# Side-chain replacements in a nanobody against a bacterial lipoprotein

The target was a bacterial protein described as a periplasmic or secreted lipoprotein, and the sequence used may represent a single domain of it.

Target sequence: MSSALPVLSGREVVRVFETFGWQVARQSVSHIIMVKEGEQVTLSVPDHREVAKGTLRSLIRTAGITVQEFVSGMR

The site considered here comprised a stretch of the target's strands and the adjoining loops. The binder was a nanobody of 117 residues, with the usual three variable loops, CDR1, CDR2 and CDR3.

Starting binder sequence: QLQLVESGGGLVQAGGSLRLSCTASGSTSLMGWFRQGPGKEREFVAVITSRGGSTYYVDSVKGRFTISRDNAKNTLYLQMNSLKSEDTAVYYCAARSANDVSFHRYWGKGTRVTVSS

Predicted starting complex, target first:
């Protein structure tokens, strides 16, 4: 509801995080694991047709960027 | 086109150690190891970021395997300790080219590891 997060697939979410230096480390049936140089946390992106907006907000927070920054990477 | 050549595989007794190497023909970003056991699908083992600041392992090898890289030599390593019969597999090096903006992952031809009792 806030800040115009669009509905995205897991694969689209992955592509945006890649613009911020995250890389796919492992792909399972249900999740895509991403790592980033120097970061000790990982991102676990659901490989769904539509990622729940609450899940997406949690991923953005874990990635250490703002919603506005995430949206700017969608270009 | 990036080429990857693995080495260091062989026959080892359970509880033993091996060190695998993989030399890349050019600069790489993310590098990793996968393996394929007899009659099984290829599975993820470990990955390391381009400067080595982050690693990630499958649970079954944590504490026994260590991934590392030497960027001056374009070489990836996998130190495998406390080997088990379940570790028997062909081990594949995988990498992304540092000069390639695509998500394409390049693969080596593999090196065979056999763990016997």
């Amino acid at each position: 509801m806030s800040s115009a997060l669009p509905v995205l697939s897991g694969r689209e979410v992955v592509r945006v995080f890649e613009t911020f230096g995250w890389q796919v480390a492992r792909q399972s049936v249900s999740h895509i694991i991403m790592v980033k140089e120097g970061e000790q946390v990982t991102l676990s992106v659901p490989d769904h047709r539509e990622v729940a907006k609450g899940t997406l907000r949690s991923l953005i927070r874990t990635a250490g960027i703002t919603v506005q920054e995430f949206v700017s990477g969608m270009r | 086109q990036l080429q990857l050549v693995e080495s260091g595989g062989g026959l080892v007794q359970a509880g033993g150690s091996l060190r695998l190497s993989c030399t890349a023909s050019g600069s790489t970003s993310l590098m990793g190891w996968f393996r394929q056991g007899p009659g099984k699908e290829r599975e993820f083992v470990a990955v390391i970021t381009s400067r080595g600041g982050s690693t990630y392992y499958v649970d079954s090898v944590k504490g026994r395997f260590t991934i590392s890289r030497d960027n001056a030599k374009n070489t990836l390593y996998l130190q495998m300790n406390s080997l088990k019969s379940e570790d028997t597999a062909v081990y594949y090096c995988a990498a992304r080219s540092a000069n390639d903006v695509s998500f394409h992952r390049y693969w080596g031809k593999g090196t065979r590891v056999t763990v016997s009792s």

On the target, the strands contributed Q23 through Q27, I33 and V35, and the loops contributed K36 through E39 and T42. Numbering is sequential along each chain and follows no antibody scheme.

All structures and binding effects reported here were computed, not measured. In each round, a script made one or more replacements in the incumbent, the best design so far, and the variant was compared with it.

## Round 1. R to S at position 51

The binder's CDR2 received R to S at position 51. The starting design could not be placed reliably on the target, so the arginine's partners were unknown. With this replacement, the binder was predicted to bind more loosely, and the starting design stayed. The variant's placement was also uncertain, although the loss of a long, positively charged side chain was a possible cause.

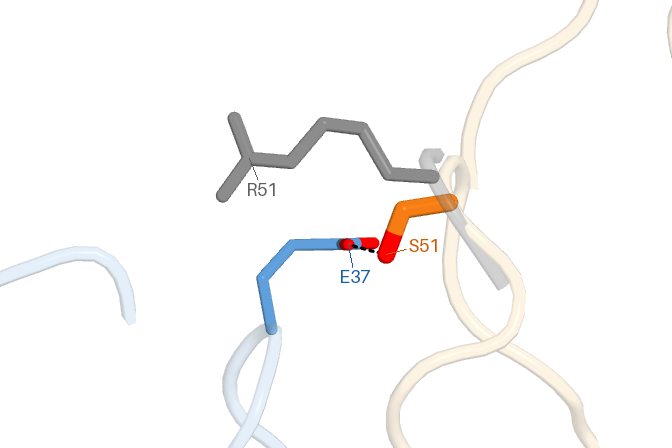
R to S at binder position 51, with the old side chain in gray, the new one in orange and target E37 in blue. The close-ups each come from a single predicted structure, whose polar contacts are dashed; only those that persist from model to model count as bonds in the text.

## Round 2. S to D at position 97

In CDR3, S to D at position 97 put a negative charge in place of a small neutral residue with no assignable contacts. After the replacement, computed affinity fell below the incumbent's, and serine was retained. Neither complex was modelled well enough to show why.

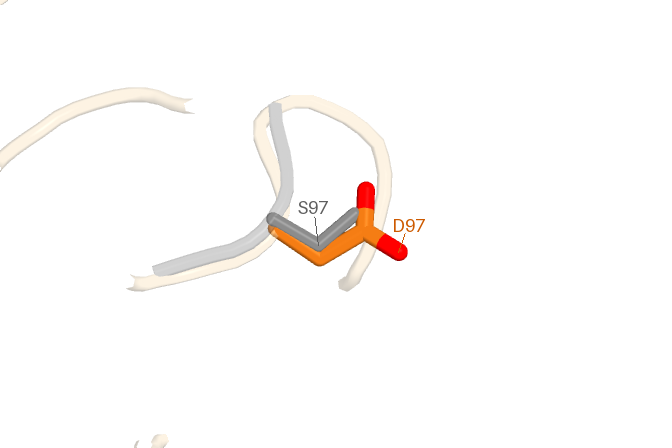
S to D at binder position 97, with the old binder laid onto the new pose and no target residue close enough to draw.

## Round 3. T to G at position 49 and R to S at position 51

Two CDR2 residues with unresolved partners were shortened, by T to G at position 49 and R to S at position 51. The model indicated a weaker interface, and both were discarded. No dependable binding geometry emerged. Because the serine had already been unfavorable alone, the result said little about the glycine.

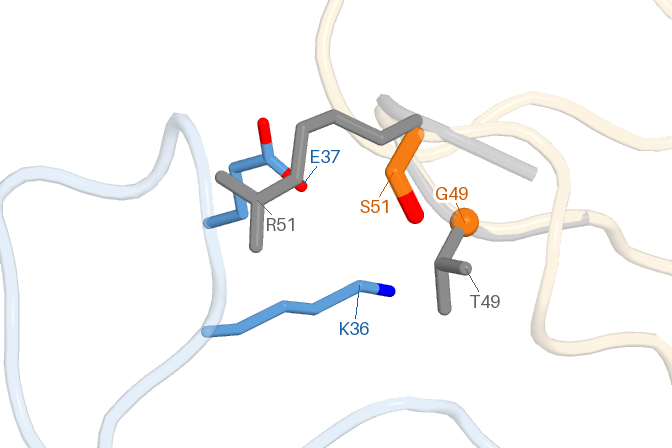
T to G at binder position 49 and R to S at position 51 near target K36 and E37, with the old binder laid onto the new pose.

## Round 4. G to D at position 53 and F to V at position 103

This round combined G to D at position 53 in CDR2 with F to V at position 103 in CDR3. Neither original residue had established contacts. If tested, the variant would be expected to trail the incumbent, so it was dropped. Its orientation remained uncertain, and the added charge could not be separated from the lost aromatic ring.

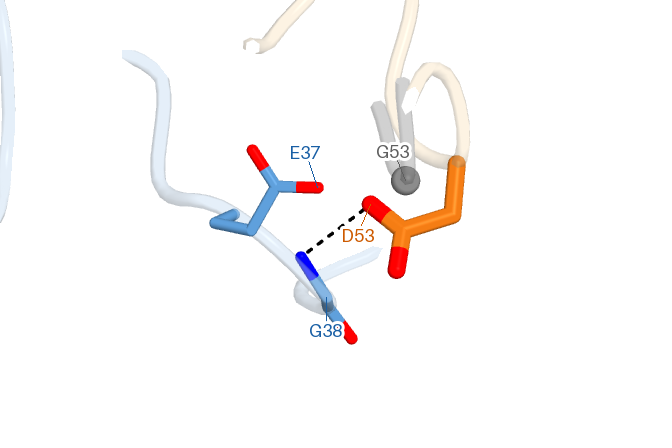
G to D at binder position 53, with target E37 and G38.

## Round 5. V to G at position 47 and R to K at position 96

V to G at position 47, in the strand leading into CDR2, accompanied R to K at position 96 in CDR3. What the old side chains touched was unknown. For this pair, the prediction was looser binding, and the incumbent stood. The variant gave no trustworthy complex, and either replacement could have been responsible.

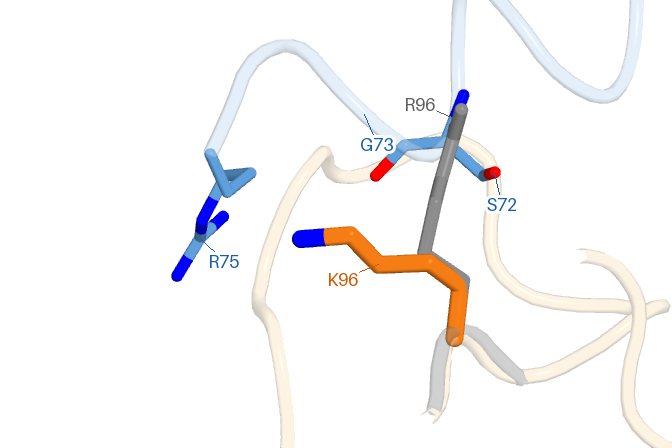
R to K at binder position 96 near target S72, G73 and R75, with the old binder superimposed on the new pose.

## Round 6. R to Y at position 51

R to Y at position 51 exchanged the CDR2 arginine, still without defined partners, for a large neutral ring. Following the replacement, the binder showed a predicted loss of affinity, and arginine was kept. No new contacts could be assigned. Since both serine and tyrosine had fallen short, charge may have mattered more here than bulk.

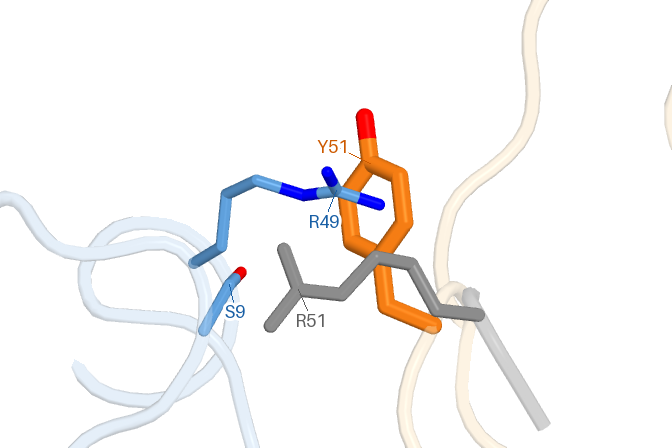
R to Y at binder position 51 near target S9 and R49, with the old binder superimposed on the new pose.

## Round 7. V to T at position 47

V to T at position 47 swapped a methyl group for a hydroxyl just before CDR2, where the valine's contacts were undetermined. According to the model, the interface weakened, so valine stayed. The binding geometry was again unresolved. Threonine nearly matches valine in shape, which suggested a preference for a nonpolar side chain.

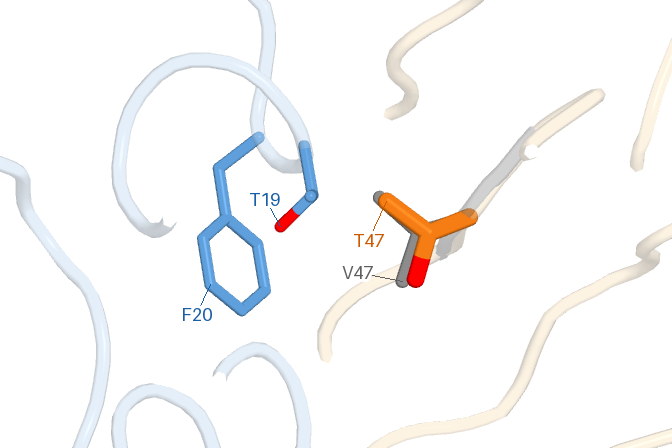
V to T at binder position 47 near target T19 and F20, with the old binder laid onto the new pose.

## Round 8. G to T at position 53

G to T at position 53 added a small, branched, polar side chain to CDR2, where the glycine had no known partner. In a test, this variant would be expected to come out ahead, and it became the incumbent.

The binder could now be placed with confidence. Its T53 packed against target E37, hydrogen-bonded to that residue through both backbone and side chain, and also bonded to the backbone of target G38. Threonine probably helped by offering a hydroxyl to this acidic loop while making CDR2 less flexible.

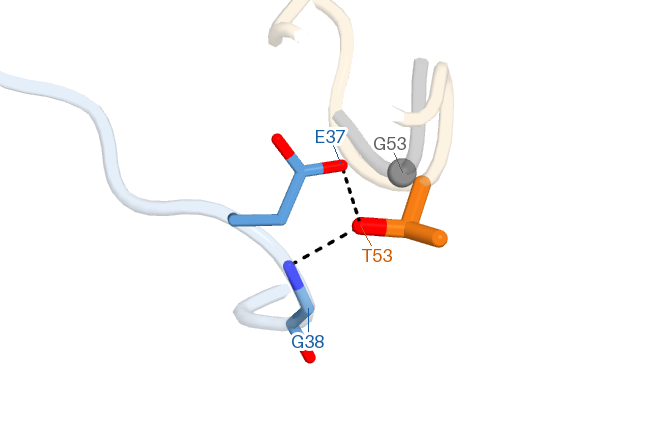
G to T at binder position 53, with target E37 and G38.

## Round 9. L to T at position 30 and S to Y at position 54

L to T at position 30 in CDR1 was paired with S to Y at position 54 in CDR2. The leucine had rested against target Q23, and the serine had hydrogen-bonded to the backbone of target K36, G38 and E39. This binder was predicted to bind far more loosely and was set aside.

The complex lost its well-defined arrangement. Tyrosine may have been too large for the serine's close fit against the target loop, but the replacement at position 30 could also have caused the loss.

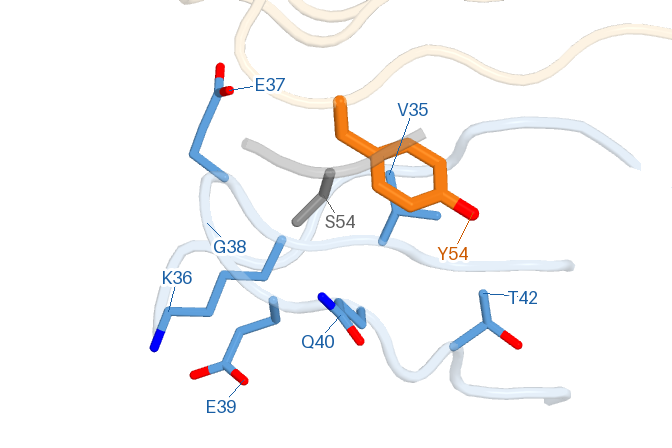
S to Y at binder position 54, with target V35 through Q40 and T42.

## Round 10. T to S at position 49

T to S at position 49 removed a methyl group from a CDR2 residue that had packed against target E37 and hydrogen-bonded to it. After this replacement, computed affinity dropped sharply, and threonine was retained. The binder could no longer be positioned reliably. As serine kept the hydroxyl, the methyl group probably supplied packing or held that hydroxyl in a useful orientation.

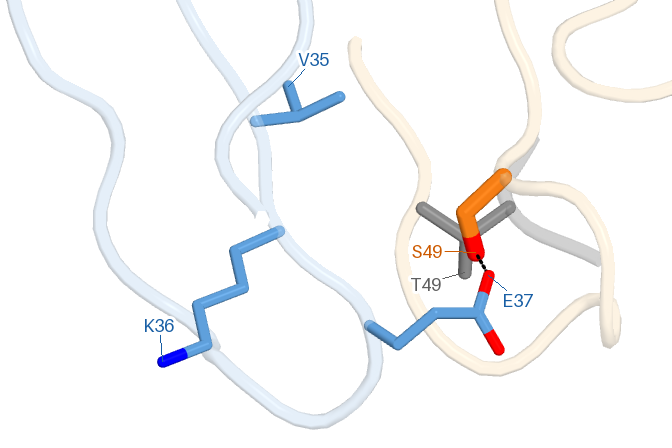
T to S at binder position 49, with target V35, K36 and E37.

## Round 11. H to Y at position 104

H to Y at position 104 altered a CDR3 residue that had made no persistent contact with the target. The model indicated a much stronger interface, and the replacement was carried forward alongside T53.

Binder Y104 hydrogen-bonded to the backbone of target A25, and neighboring binder F103 gained packing against target V24. The longer tyrosine probably reached a backbone group that histidine could not, settling CDR3 against the strand.

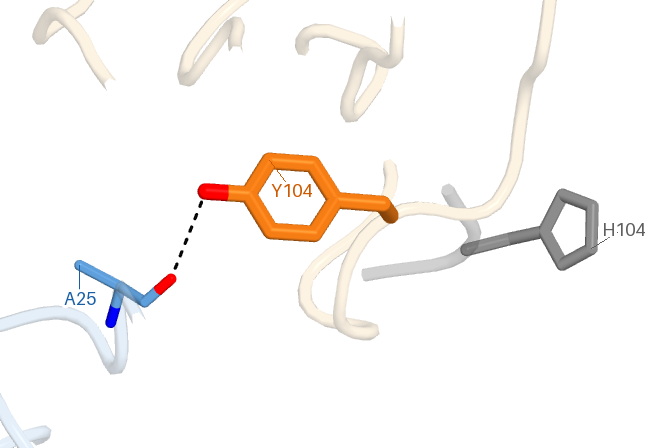
H to Y at binder position 104 near target A25, with the old binder laid onto the new pose.

## Round 12. Y to D at position 104

Y to D at position 104 put a short acidic residue in place of the tyrosine bonded to the backbone of target A25. If tested, the variant would be expected to fall far behind the incumbent, so tyrosine stayed. Aspartate formed no lasting target contact, probably because it lacked both the reach and the hydrogen-bond donor of tyrosine.

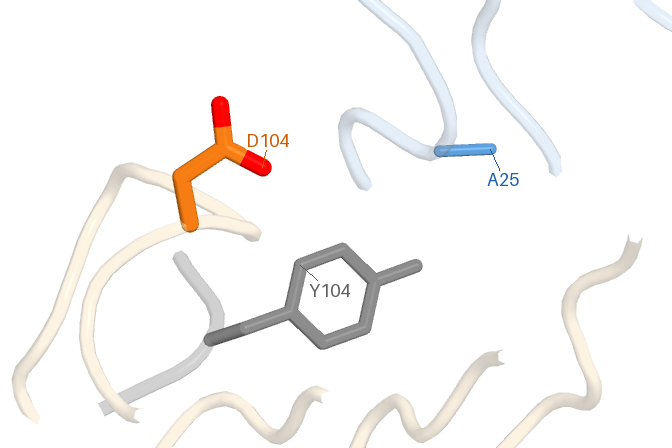
Y to D at binder position 104, with target A25.

## Round 13. R to N at position 96 and F to Y at position 103

CDR3 received R to N at position 96 and F to Y at position 103. The arginine had only grazed target Q23 and V24, while the phenylalanine had packed against V24. For this pair, the prediction was tighter binding, and both replacements entered the incumbent.

Binder N96 had no consistent target partner. Binder Y103 lay against target V24, R26 and Q27 and hydrogen-bonded to the Q27 backbone, while binder Y104 gained packing against target A25. The added hydroxyl offered a plausible explanation, since it could fasten the ring along the strand, but neither replacement was examined alone.

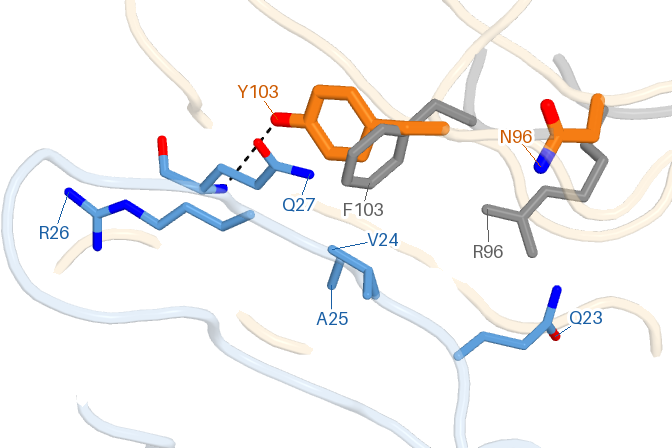
F to Y at binder position 103 and R to N at position 96, with target Q23 through Q27.

## Round 14. L to N at position 30

L to N at position 30 introduced a polar amide into CDR1, where leucine had lightly brushed target Q23, V24, A25 and V35. The replacement brought a large predicted loss of affinity and was rejected.

Binder N30 hydrogen-bonded to target Q23, and binder Y56 gained packing against target R26, but the backbone of binder G52 lost its bond to target E37. Despite its light contacts, leucine may have provided nonpolar bulk that kept the neighboring CDR2 in position.

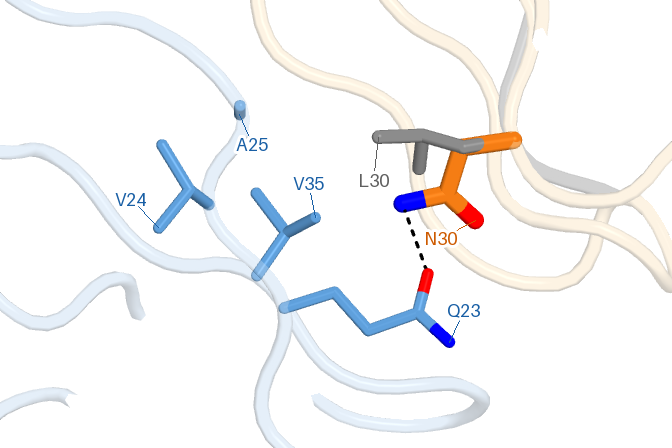
L to N at binder position 30, with target Q23, V24, A25 and V35.

## Round 15. Y to L at position 56 and Y to S at position 103

Y to L at position 56, just after CDR2, was combined with Y to S at position 103. Binder Y56 had hydrogen-bonded to target R26 and packed against I33 and T42. Binder Y103 had covered target V24, R26 and Q27 and bonded to the Q27 backbone. The model reported a weaker interface, and both tyrosines were kept.

Binder L56 packed against target V35 instead, S103 made no sustained contact, and binder V47 lost its packing against target A25. Removing rings that combined packing with hydrogen bonding probably explained the decline, though the share of each was unknown.

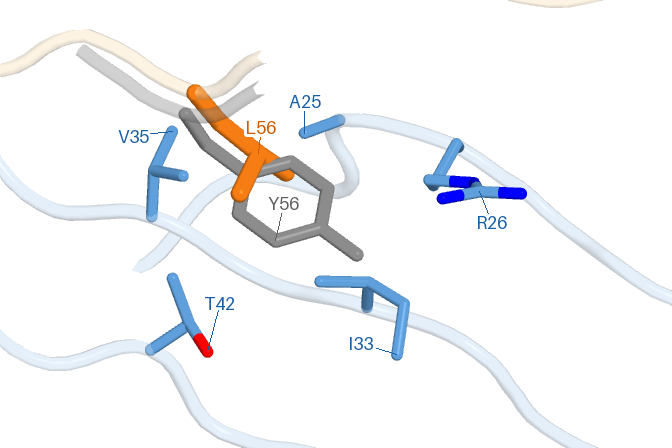
Y to L at binder position 56, with target A25, R26, I33, V35 and T42.

## Round 16. G to Y at position 52

G to Y at position 52 added a bulky ring to a CDR2 residue whose backbone had hydrogen-bonded to target E37. In a test, the variant would be expected to finish behind the incumbent, and glycine remained.

Binder Y52 preserved the backbone bond and binder S50 gained a hydrogen bond to E37, but binder T49 lost its packing against target V35. The ring added no contact of its own and may have strained a turn better suited to glycine.

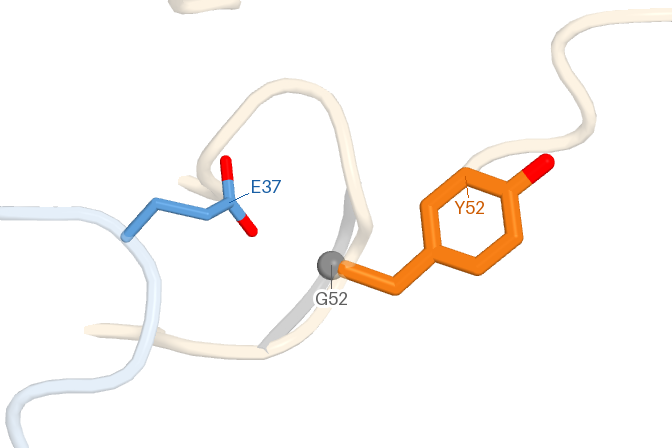
G to Y at binder position 52, with target E37.

## Round 17. L to A at position 30

L to A at position 30 shortened the CDR1 leucine that had skimmed target Q23, V24, A25 and V35. With alanine, the binder was predicted to bind much more loosely, and leucine was retained.

Binder A30 packed against target Q23, binder S50 bonded to the same residue, and binder V101 met target E18. However, the hydrogen bonds from binder G52 to target E37 and from binder Y56 to target R26 disappeared, as did the packing of binder Y103 against target V24. Together with the asparagine result, these scattered changes suggested that leucine's size and nonpolar character both helped organize the binding face.

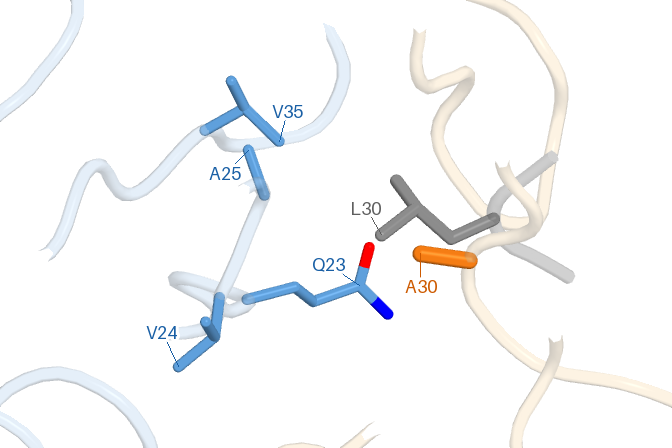
L to A at binder position 30, with target Q23, V24, A25 and V35.

## Round 18. R to K at position 51

R to K at position 51 exchanged one basic CDR2 residue for another. The arginine had packed against target E37 and bonded to it through its own backbone. After the replacement, predicted affinity was about level with that of the incumbent, which stayed in place.

Lysine reproduced these contacts. Given the losses with serine and tyrosine in the starting design, a long, positively charged side chain appeared to suit this position beside the acidic E37.

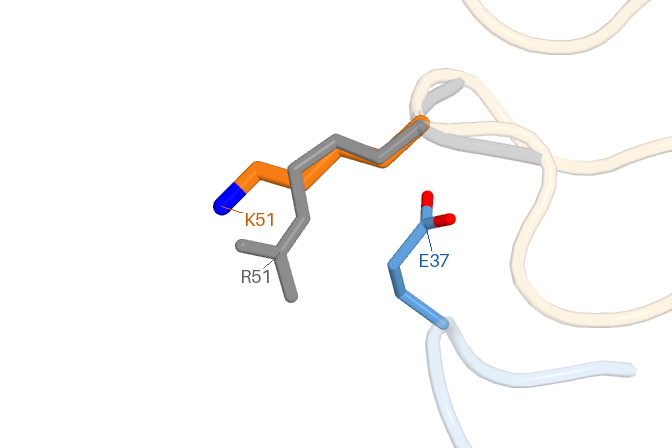
R to K at binder position 51, with target E37.

## Round 19. Y to Q at position 104

Y to Q at position 104 substituted a flexible amide for the CDR3 tyrosine that had packed against target A25 and bonded to its backbone. The model indicated a greatly weakened interface, and the incumbent was kept.

Glutamine held no stable target contact. Binder L30 and V47 gained packing against target V35, and binder N96 bonded to target Q23. Meanwhile, binder T49 and Y103 lost packing against target V35 and V24, respectively, and binder Y56 lost its bond to target R26. As with histidine and aspartate, polarity apparently could not substitute for a rigid ring tipped with a hydroxyl.

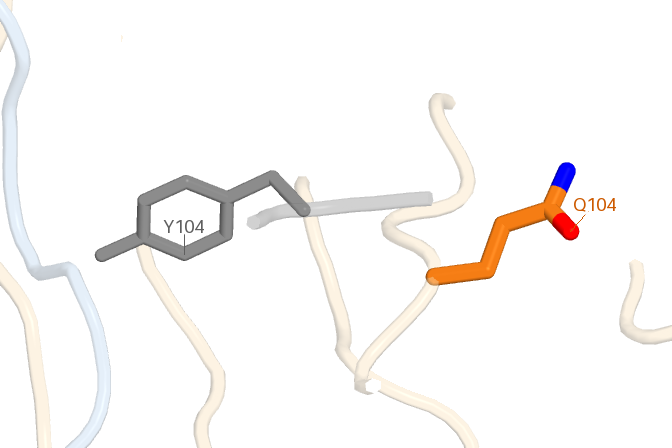
Y to Q at binder position 104, with the old binder laid onto the new pose and no target residue close enough to draw.

## The final design and what the target favored

The best design overall was the variant from round 13. It carried G to T at position 53, R to N at position 96, F to Y at position 103 and H to Y at position 104. Its predicted binding was far better than that of the starting design, and its interface was modelled with confidence.

Final binder sequence: QLQLVESGGGLVQAGGSLRLSCTASGSTSLMGWFRQGPGKEREFVAVITSRGTSTYYVDSVKGRFTISRDNAKNTLYLQMNSLKSEDTAVYYCAANSANDVSYYRYWGKGTRVTVSS

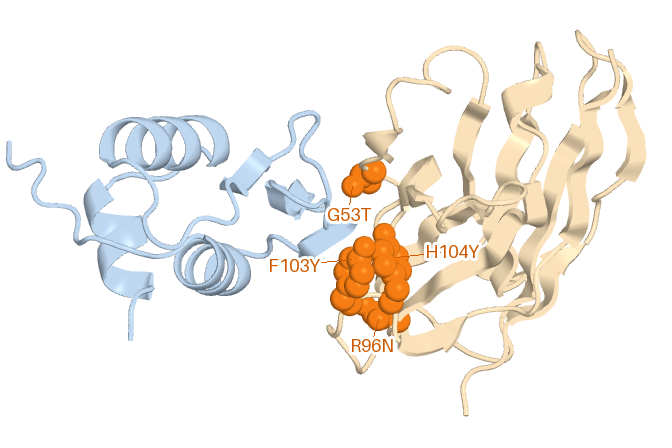
The whole final complex, with the target in pale blue, the binder in pale orange and the side chains that differ from the start as orange spheres.

At the target loop around E37, the predictions favored a closely fitting, polar CDR2. The backbone of binder residues 50 through 53 hydrogen-bonded to E37, as did the side chains of T49 and T53, while binder S54 bonded to the target loop's backbone. The preferred residues were threonine at positions 49 and 53, arginine or lysine at 51, glycine at 52 and, less certainly, serine at 54.

Along the target strands, the predictions favored tyrosines able to pack and hydrogen-bond at once. The evidence was strongest for binder Y104 at target A25, since Y56 and Y103 were varied only in paired replacements. Nonpolar binder residues completed the face, with F44 against target R26, V47 against target A25 and L30 apparently supporting the arrangement.

The predictions disfavored a small or polar residue at binder position 30, added polarity at 47, loss of the methyl group at 49, loss of the positive charge at 51, bulk at 52 and every alternative to tyrosine examined at 104.